The target was a DUF3592 domain-containing protein from Chitinibacter.

Target sequence: MQIDPSALEQSAQRVGQAWIRWVWCLQLVVGLALLGLSYELGAERYPLVLRGELVQGQLLRYERLPPDQTQAERYRVHVSFIHNGRRYQFADWNLLRARGGVAEQPTVIYDPTEPTLAMLDRGAWRNPLPWLPPALVGMFLFVVGLRSAWKARSAECS

Starting minibinder sequence: PPYEFDDILQILSIRAIYATIAIVAAAVNAARRRLRRRPGRPPSRREARRELLEAIEQAIEDFFDLLLDL

Folding the sequences together gives this model.
């Protein structure tokens, strides 16, 4: 039995045409979803990264979290700092894989209007890490989706 | 002949979408496991949302820790 090569070629062409027609929907939807996710992830951290004040804190302890079913041991860092003569304490959101990654007097970013909202300063590139990658990928997919929609519309007009 | 610019954009977009789905799926599973580990306290909607966002954040942080170690 011999497979008809023109039937295979026609099937591949139809898949390619369907991809061009609908791919922009997927790109826009996923892009917008990632932008929304970035907003949700950055809601409490965005103000801290952009306008938070820096202070030297004091490492208090590493809290060992029991491993879940995936065998991951994690450590939560507890840090204190002093603002206007009051001592504040917080647990950092970022979980560590091992003890000892944090200095004895770490730099703390805090919100002067609500000092209970604080995080450890991890450097300019790592501070926005939870929310910036979804924003960049979401923007990329959204722009590519708009470009793909424009090309699909232009092909129909030709 | 080399890949056209449009082909590169479409390939990158497909890979980005696939990676997004994989990361979110892993985070949903992690969040569900964390919520089930709290017997005797049914989760509120806010607790479930918070656990999911934390799981997504940890997946992103873990991914970039792997990249930076390379």
């Amino acid at each position: 039995m011999q497979i008809d090569p023109s039937a295979l070629e026609q099937s591949a062409q139809r898949v390619g045409q369907a991809w061009i027609r609908w791919v922009w929907c997927l790109q826009l939807v996923v892009g917008l979803a990632l932008l929304g996710l970035s907003y949700e992830l950055g809601a409490e951290r965005y103000p801290l990264v952009l306008r938070g004040e820096l202070v030297q804190g004091q490492l208090l302890r590493y809290e060992r979290l029991p491993p879940d079913q995936t065998q991951a041991e994690r450590y939560r860092v507890h840090v204190s700092f002093i603002h206007n003569g009051r001592r504040y304490q917080f647990a950092d959101w970022n979980l560590l894989r091992a003890r000892g990654g944090v200095a004895e007097q770490p730099t703390v970013i805090y919100d002067p209007t609500e000092p209970t909202l604080a995080m450890l300063d991890r450097g300019a590139w790592r501070n926005p890490l939870p929310w910036l990658p979804p924003a960049l990928v979401g923007m990329f997919l959204f722009v590519v989706g708009l470009r793909s929609a424009w090309k699909a519309r232009s092909a129909e007009c030709s | 002949p080399p890949y056209e610019f449009d082909d590169i954009l479409q390939i990158l977009s497909i890979r980005a979408i696939y990676a997004t789905i994989a990361i979110v799926a892993a985070a949903v599973n992690a969040a569900r496991r964390r919520l089930r580990r709290r017997p005797g306290r049914p989760p509120s909607r806010r607790e479930a949302r918070r656990e999911l966002l934390e799981a997504i954040e940890q997946a992103i942080e873990d991914f970039f820790d792997l990249l930076l170690d390379l």

All structures and outcomes described here were computed rather than measured, and real binding may differ.

## Variant 1: T20V and I56L

With the starting design as the template (the best design so far), the predicted binding outcome for T20V and I56L was a wash. In the binder's first helix, V20 lacked threonine's hydroxyl but still lay against target L34. In the second, L56 met target L37 as isoleucine had. These conservative swaps preserved their contacts, and neither was kept.

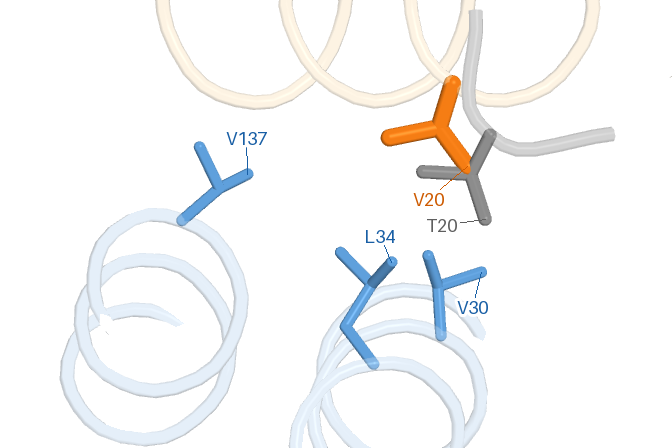
T20V near target V30, L34 and V137, with the old side chain gray, the new one orange and target residues blue. In every panel, a dashed line is a polar contact in that particular model; a bond that most other predictions lack is treated as absent in the text.

## Variant 2: Q10H and S13M

The modelled interface for Q10H with S13M was far worse than the template's, and both were discarded. In the first helix, Q10 had hydrogen-bonded to target Q27 and S148, and S13 to the same Q27. The variant could not be placed reliably on the target. Bulkier side chains may have disrupted this polar cluster, though neither mutation could be blamed alone.

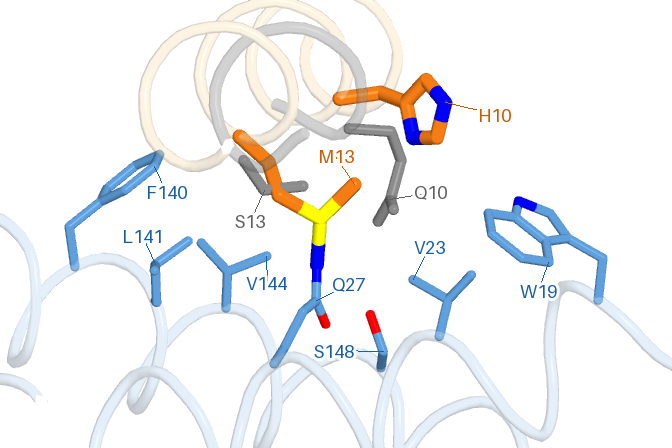
S13M and Q10H, with target residues including Q27, F140, V144 and S148.

## Variant 3: L9F and E57M

L9F and E57M gave a binder predicted to be on par with the template, which stayed. In the first helix, L9 had rested on target F140 and R147, whereas F9 only grazed F140 and V144. In the second, M57 traded a salt bridge with target R45 for packing against L41 and R45, while retaining W93 and P130. Binder R33 and Q58 gained polar contacts, so gains and losses may have cancelled.

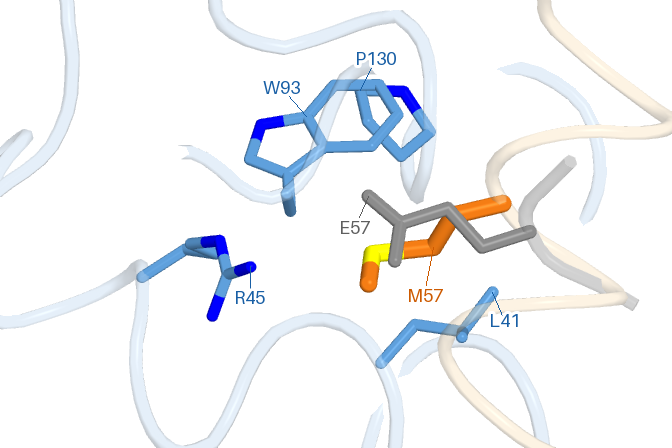
E57M among target L41, R45, W93 and P130.

## Variant 4: R37E and F64A

R37E with F64A brought essentially no change in predicted binding, and neither was kept. R37, at the end of the first helix, had brushed target P66, P67 and D68, while E37 hydrogen-bonded to Q69 in that loop. In the second helix, A64 retained target L129 but lost P133. The aromatic ring seemed dispensable, unless the new hydrogen bond masked its loss.

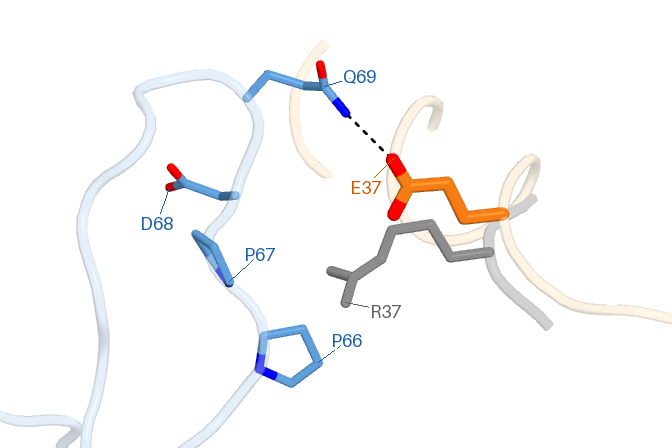
R37E beside target P66, P67, D68 and Q69.

## Variant 5: I17T and Q58D

The variant with I17T and Q58D was expected to bind far more weakly than the template and was dropped. I17, in the first helix, had nestled among target L26, Q27, V30 and L141, and Q58, in the second, had lain on target L95. No reliable binding arrangement emerged. A smaller, polar threonine might suit that largely hydrophobic patch poorly, but the pairing left the cause open.

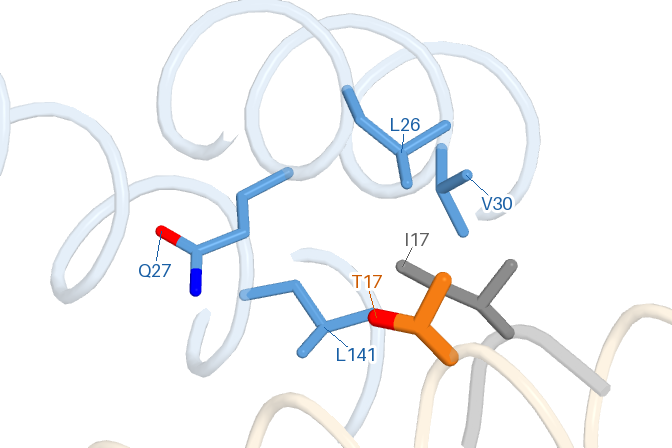
I17T with target L26, Q27, V30 and L141.

## Variant 6: T20S and R37A

For T20S with R37A, the predicted binding outcome was a gain, and both entered the template. S20 touched target L34 despite losing a methyl group, while A37 gave up arginine's faint contact with the target loop. Elsewhere, binder E61 gained a salt bridge to target R126 and packing against L129. Trimming side chains may have let the helices settle better, but the individual contributions were not separated.

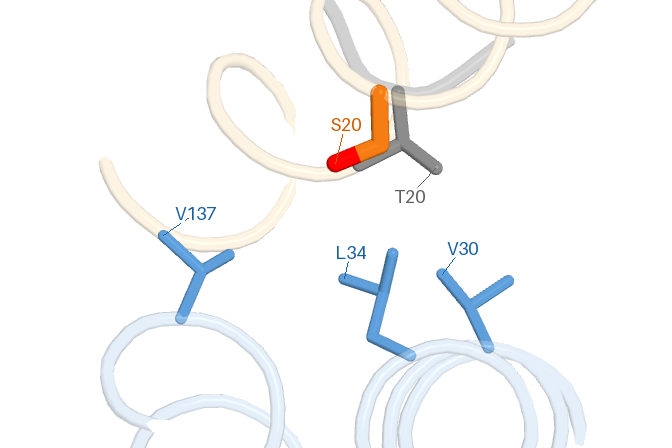
T20S near target V30, L34 and V137.

## Variant 7: I17T

The computed interface for I17T alone was worse than the template's, so isoleucine stayed. T17 reached target L26 and V30 but no longer Q27 or L141. Binder S13 and I14 also lost their packing against target Q27 and W19, respectively. This suggested that a large hydrophobic residue here seated the neighbouring helical turn too, and that I17T had contributed to the loss in variant 5.

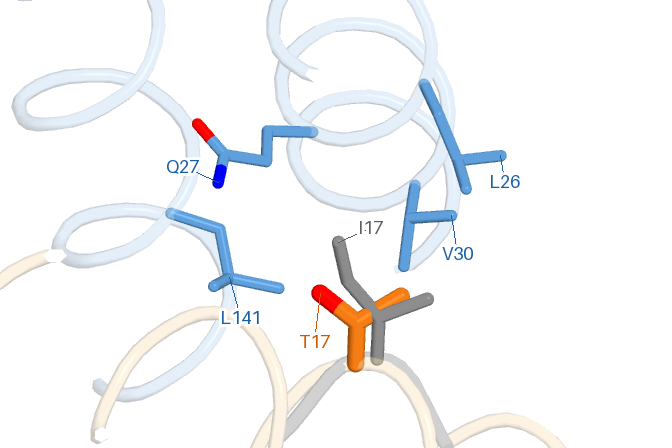
I17T facing target L26, Q27, V30 and L141.

## Variant 8: D7E

D7E left the binder about level with the template in predicted binding and was not adopted. Neither acid made a lasting target contact from this first-helix position, so lengthening the side chain while preserving its charge presumably mattered little.

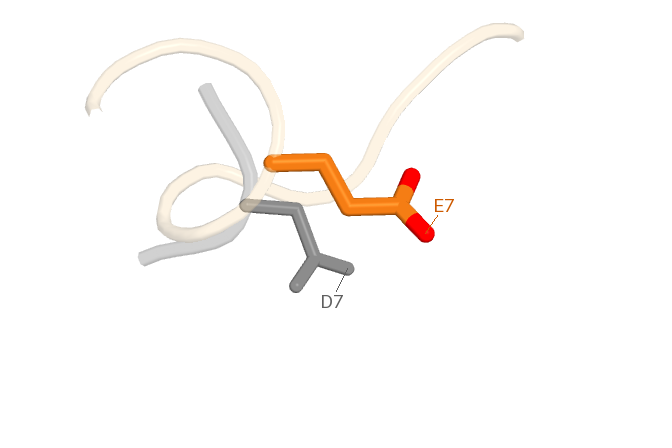
D7E, with no target residue close enough to be drawn.

## Variant 9: E57A and Q58D

E57A with Q58D marked a predicted improvement, and both joined the template. A57 retained target P130 but gave up L41 and the salt bridge to R45. D58 stayed against target L95 and added packing and a salt bridge with R74. Binder R34 also reached target L65, while binder R50 hydrogen-bonded to the backbone of target A91 and approached the like-charged R76.

An acid may have been more useful at 58 than at 57, although neither mutation was isolated. Q58D had also appeared in variant 5, which showed how a poor pair could conceal an acceptable mutation.

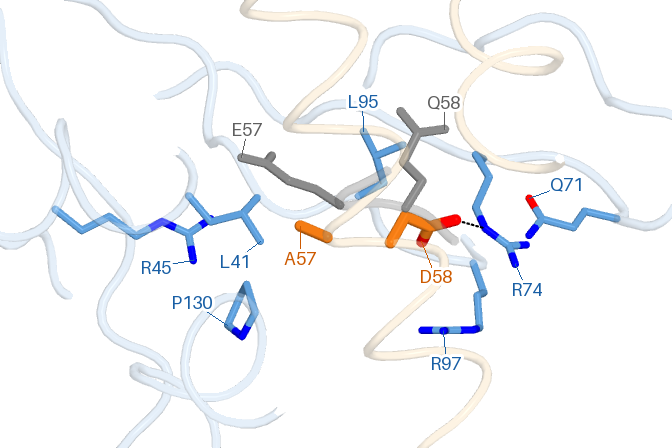
E57A and Q58D, with target residues including R45, R74, L95 and P130.

## Variant 10: V24W and I60M

Against the template, the predicted outcome for V24W and I60M was a loss, and both were dropped. In the first helix, V24 had skimmed target L37, but the much larger W24 found no consistent partner. In the second, M60 kept target P134 and exchanged P133 for P130. Target R97 also switched its salt bridge from binder D65 to D58. Either tryptophan's bulk or methionine's flexibility could have been responsible.

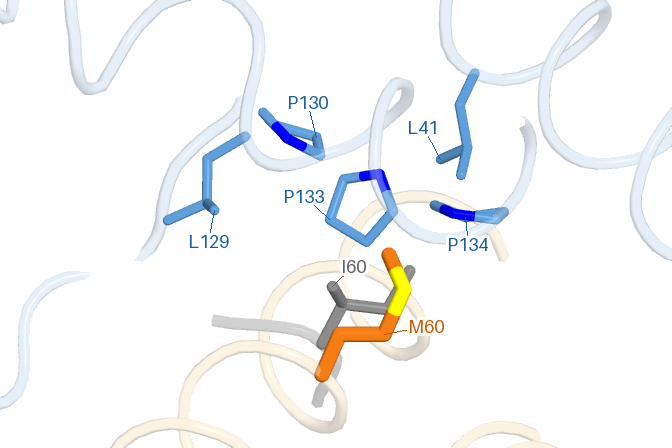
I60M near target L41, L129, P130, P133 and P134.

## Variant 11: R34Y

The modelled interface for R34Y was worse than the template's, so arginine remained. Tyrosine preserved this first-helix position's contact with target L65 and added P66. The contacts did not explain the decline, a reminder that touching more of the target need not help.

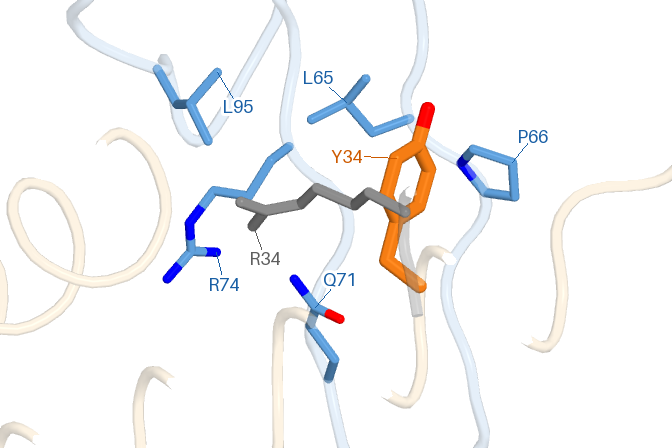
R34Y beside target L65, P66, Q71, R74 and L95.

## Variant 12: S20Q

S20Q was predicted to make a poorer binder than the template and was rejected. Glutamine kept target L34 and extended to V137, bringing a polar amide toward hydrophobic side chains. Since serine, threonine and valine had all been tolerated, the site probably preferred something short.

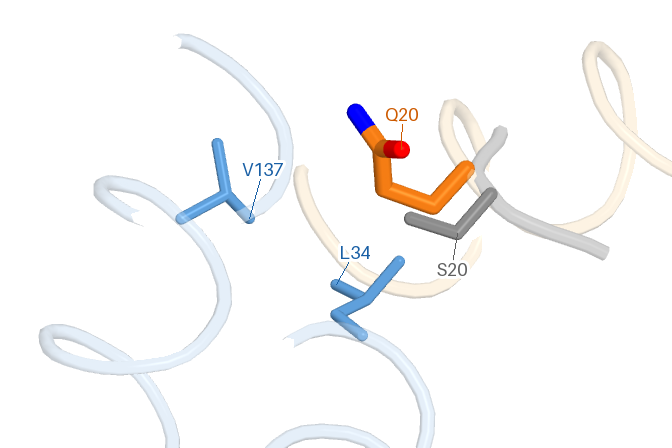
S20Q with target L34 and V137.

## Variant 13: F5H and E54K

F5H with E54K was a computed regression from the template, and neither was retained. Early in the first helix, H5 lost phenylalanine's glancing contact with target R147. In the second, E54 had formed a salt bridge with target R76 and leaned on W93 and L95, but K54 held none of these. Binder R33 and R34 lost packing too. A positive charge facing arginine seemed the likelier cause, though F5H could have contributed.

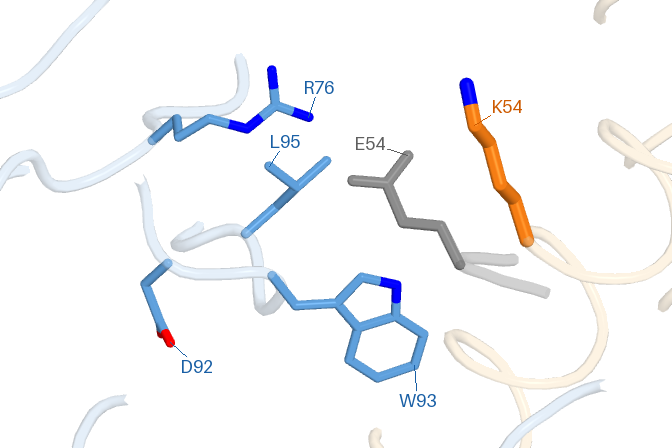
E54K near target R76, D92, W93 and L95.

## Variant 14: P1G

The P1G variant was expected to bind more tightly than the template and replaced it. Neither residue made steady target contact from the binder's N-terminal loop, although binder L53 gained packing against target W93. Glycine allows more backbone freedom than proline, but the contacts did not reveal how that would help.

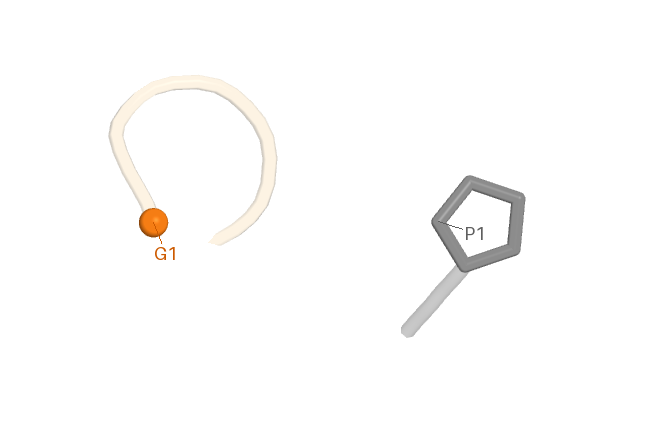
P1G, with the old binder laid onto the new pose and no target residue close enough to be drawn.

## Variant 15: R34Q and E61Y

The predicted binding outcome for R34Q with E61Y was a loss, leaving the template unchanged. Q34 exchanged contact with target L65, and a like-charge approach to R74, for a hydrogen bond to the P66 backbone. In the second helix, Y61 gave up the salt bridge to target R122 but spread across N94, R122, R126, L129 and P130, hydrogen-bonding to N94 and the R126 backbone. Binder I60 shifted from target P133 to P130. The added contacts apparently did not repay what was lost.

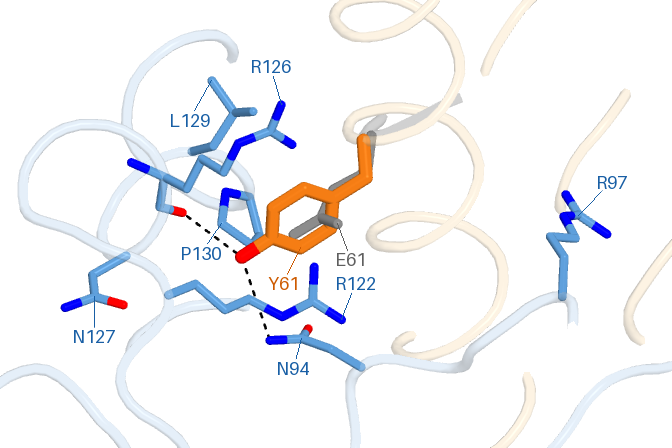
E61Y, with target residues including N94, R122, R126 and L129.

## Variant 16: R33H and E61Y

The modelled interface for R33H with E61Y was about equal to the template's, and neither was adopted. In the first helix, H33 stayed against target D68 but replaced that salt bridge with a hydrogen bond to the P67 backbone. Y61 again traded its salt bridge for broader packing. Because E61Y was tolerated here, R34Q became the likelier culprit in variant 15, unless R33H had offset a cost of the tyrosine.

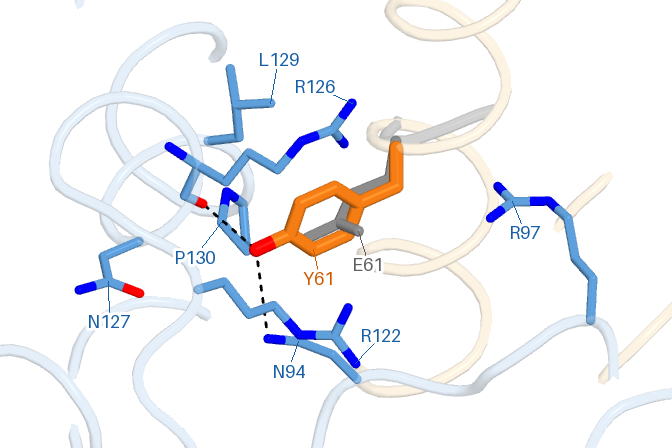
E61Y, with target residues including N94, R126, L129 and P130.

## What the predictions favored

The best design was variant 14, carrying P1G, T20S, R37A, E57A and Q58D. It was predicted to bind far better than the starting design, with a confidently modelled interface.

Final sequence: GPYEFDDILQILSIRAIYASIAIVAAAVNAARRRLRARPGRPPSRREARRELLEAIADAIEDFFDLLLDL

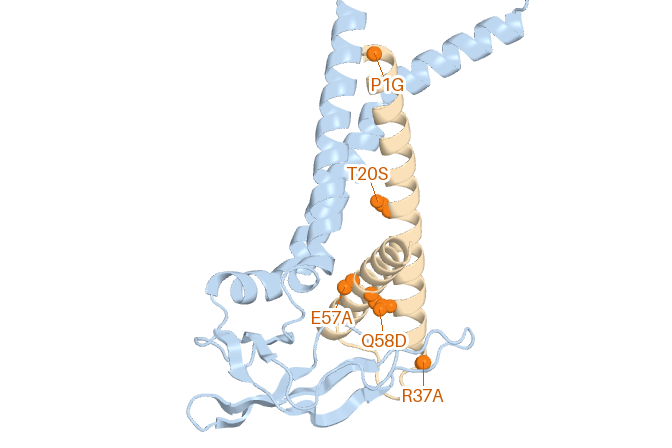
The final complex, with the target pale blue, the binder pale orange and side chains that differ from the start as orange spheres.

The predictions favored hydrophobic side chains against the target's helices: binder L9 and L12 on target F140, I17 among target L26, V30 and L141, L53 and I56 on target L41, and I60 on target P133 and P134. Of these, only I17 was tested alone. Binder Q10 and S13 supplied hydrogen bonds to target Q27, and short side chains suited binder position 20.

Acids suited the target's many basic residues. Binder D6 paired with target R147 and K151, E51 and E54 with target R76, D58 and D62 with target R74, E61 with target R122, and D65 with target R126. Conversely, binder R33 and R49 met target D68 and E40, respectively.

In the binder, the predictions argued most directly against threonine at 17, glutamine at 20 and tyrosine at 34. Paired mutations also cautioned, less conclusively, against enlarging 10 and 13, reversing the charge at 54, placing glutamine at 34, or combining tryptophan at 24 with methionine at 60.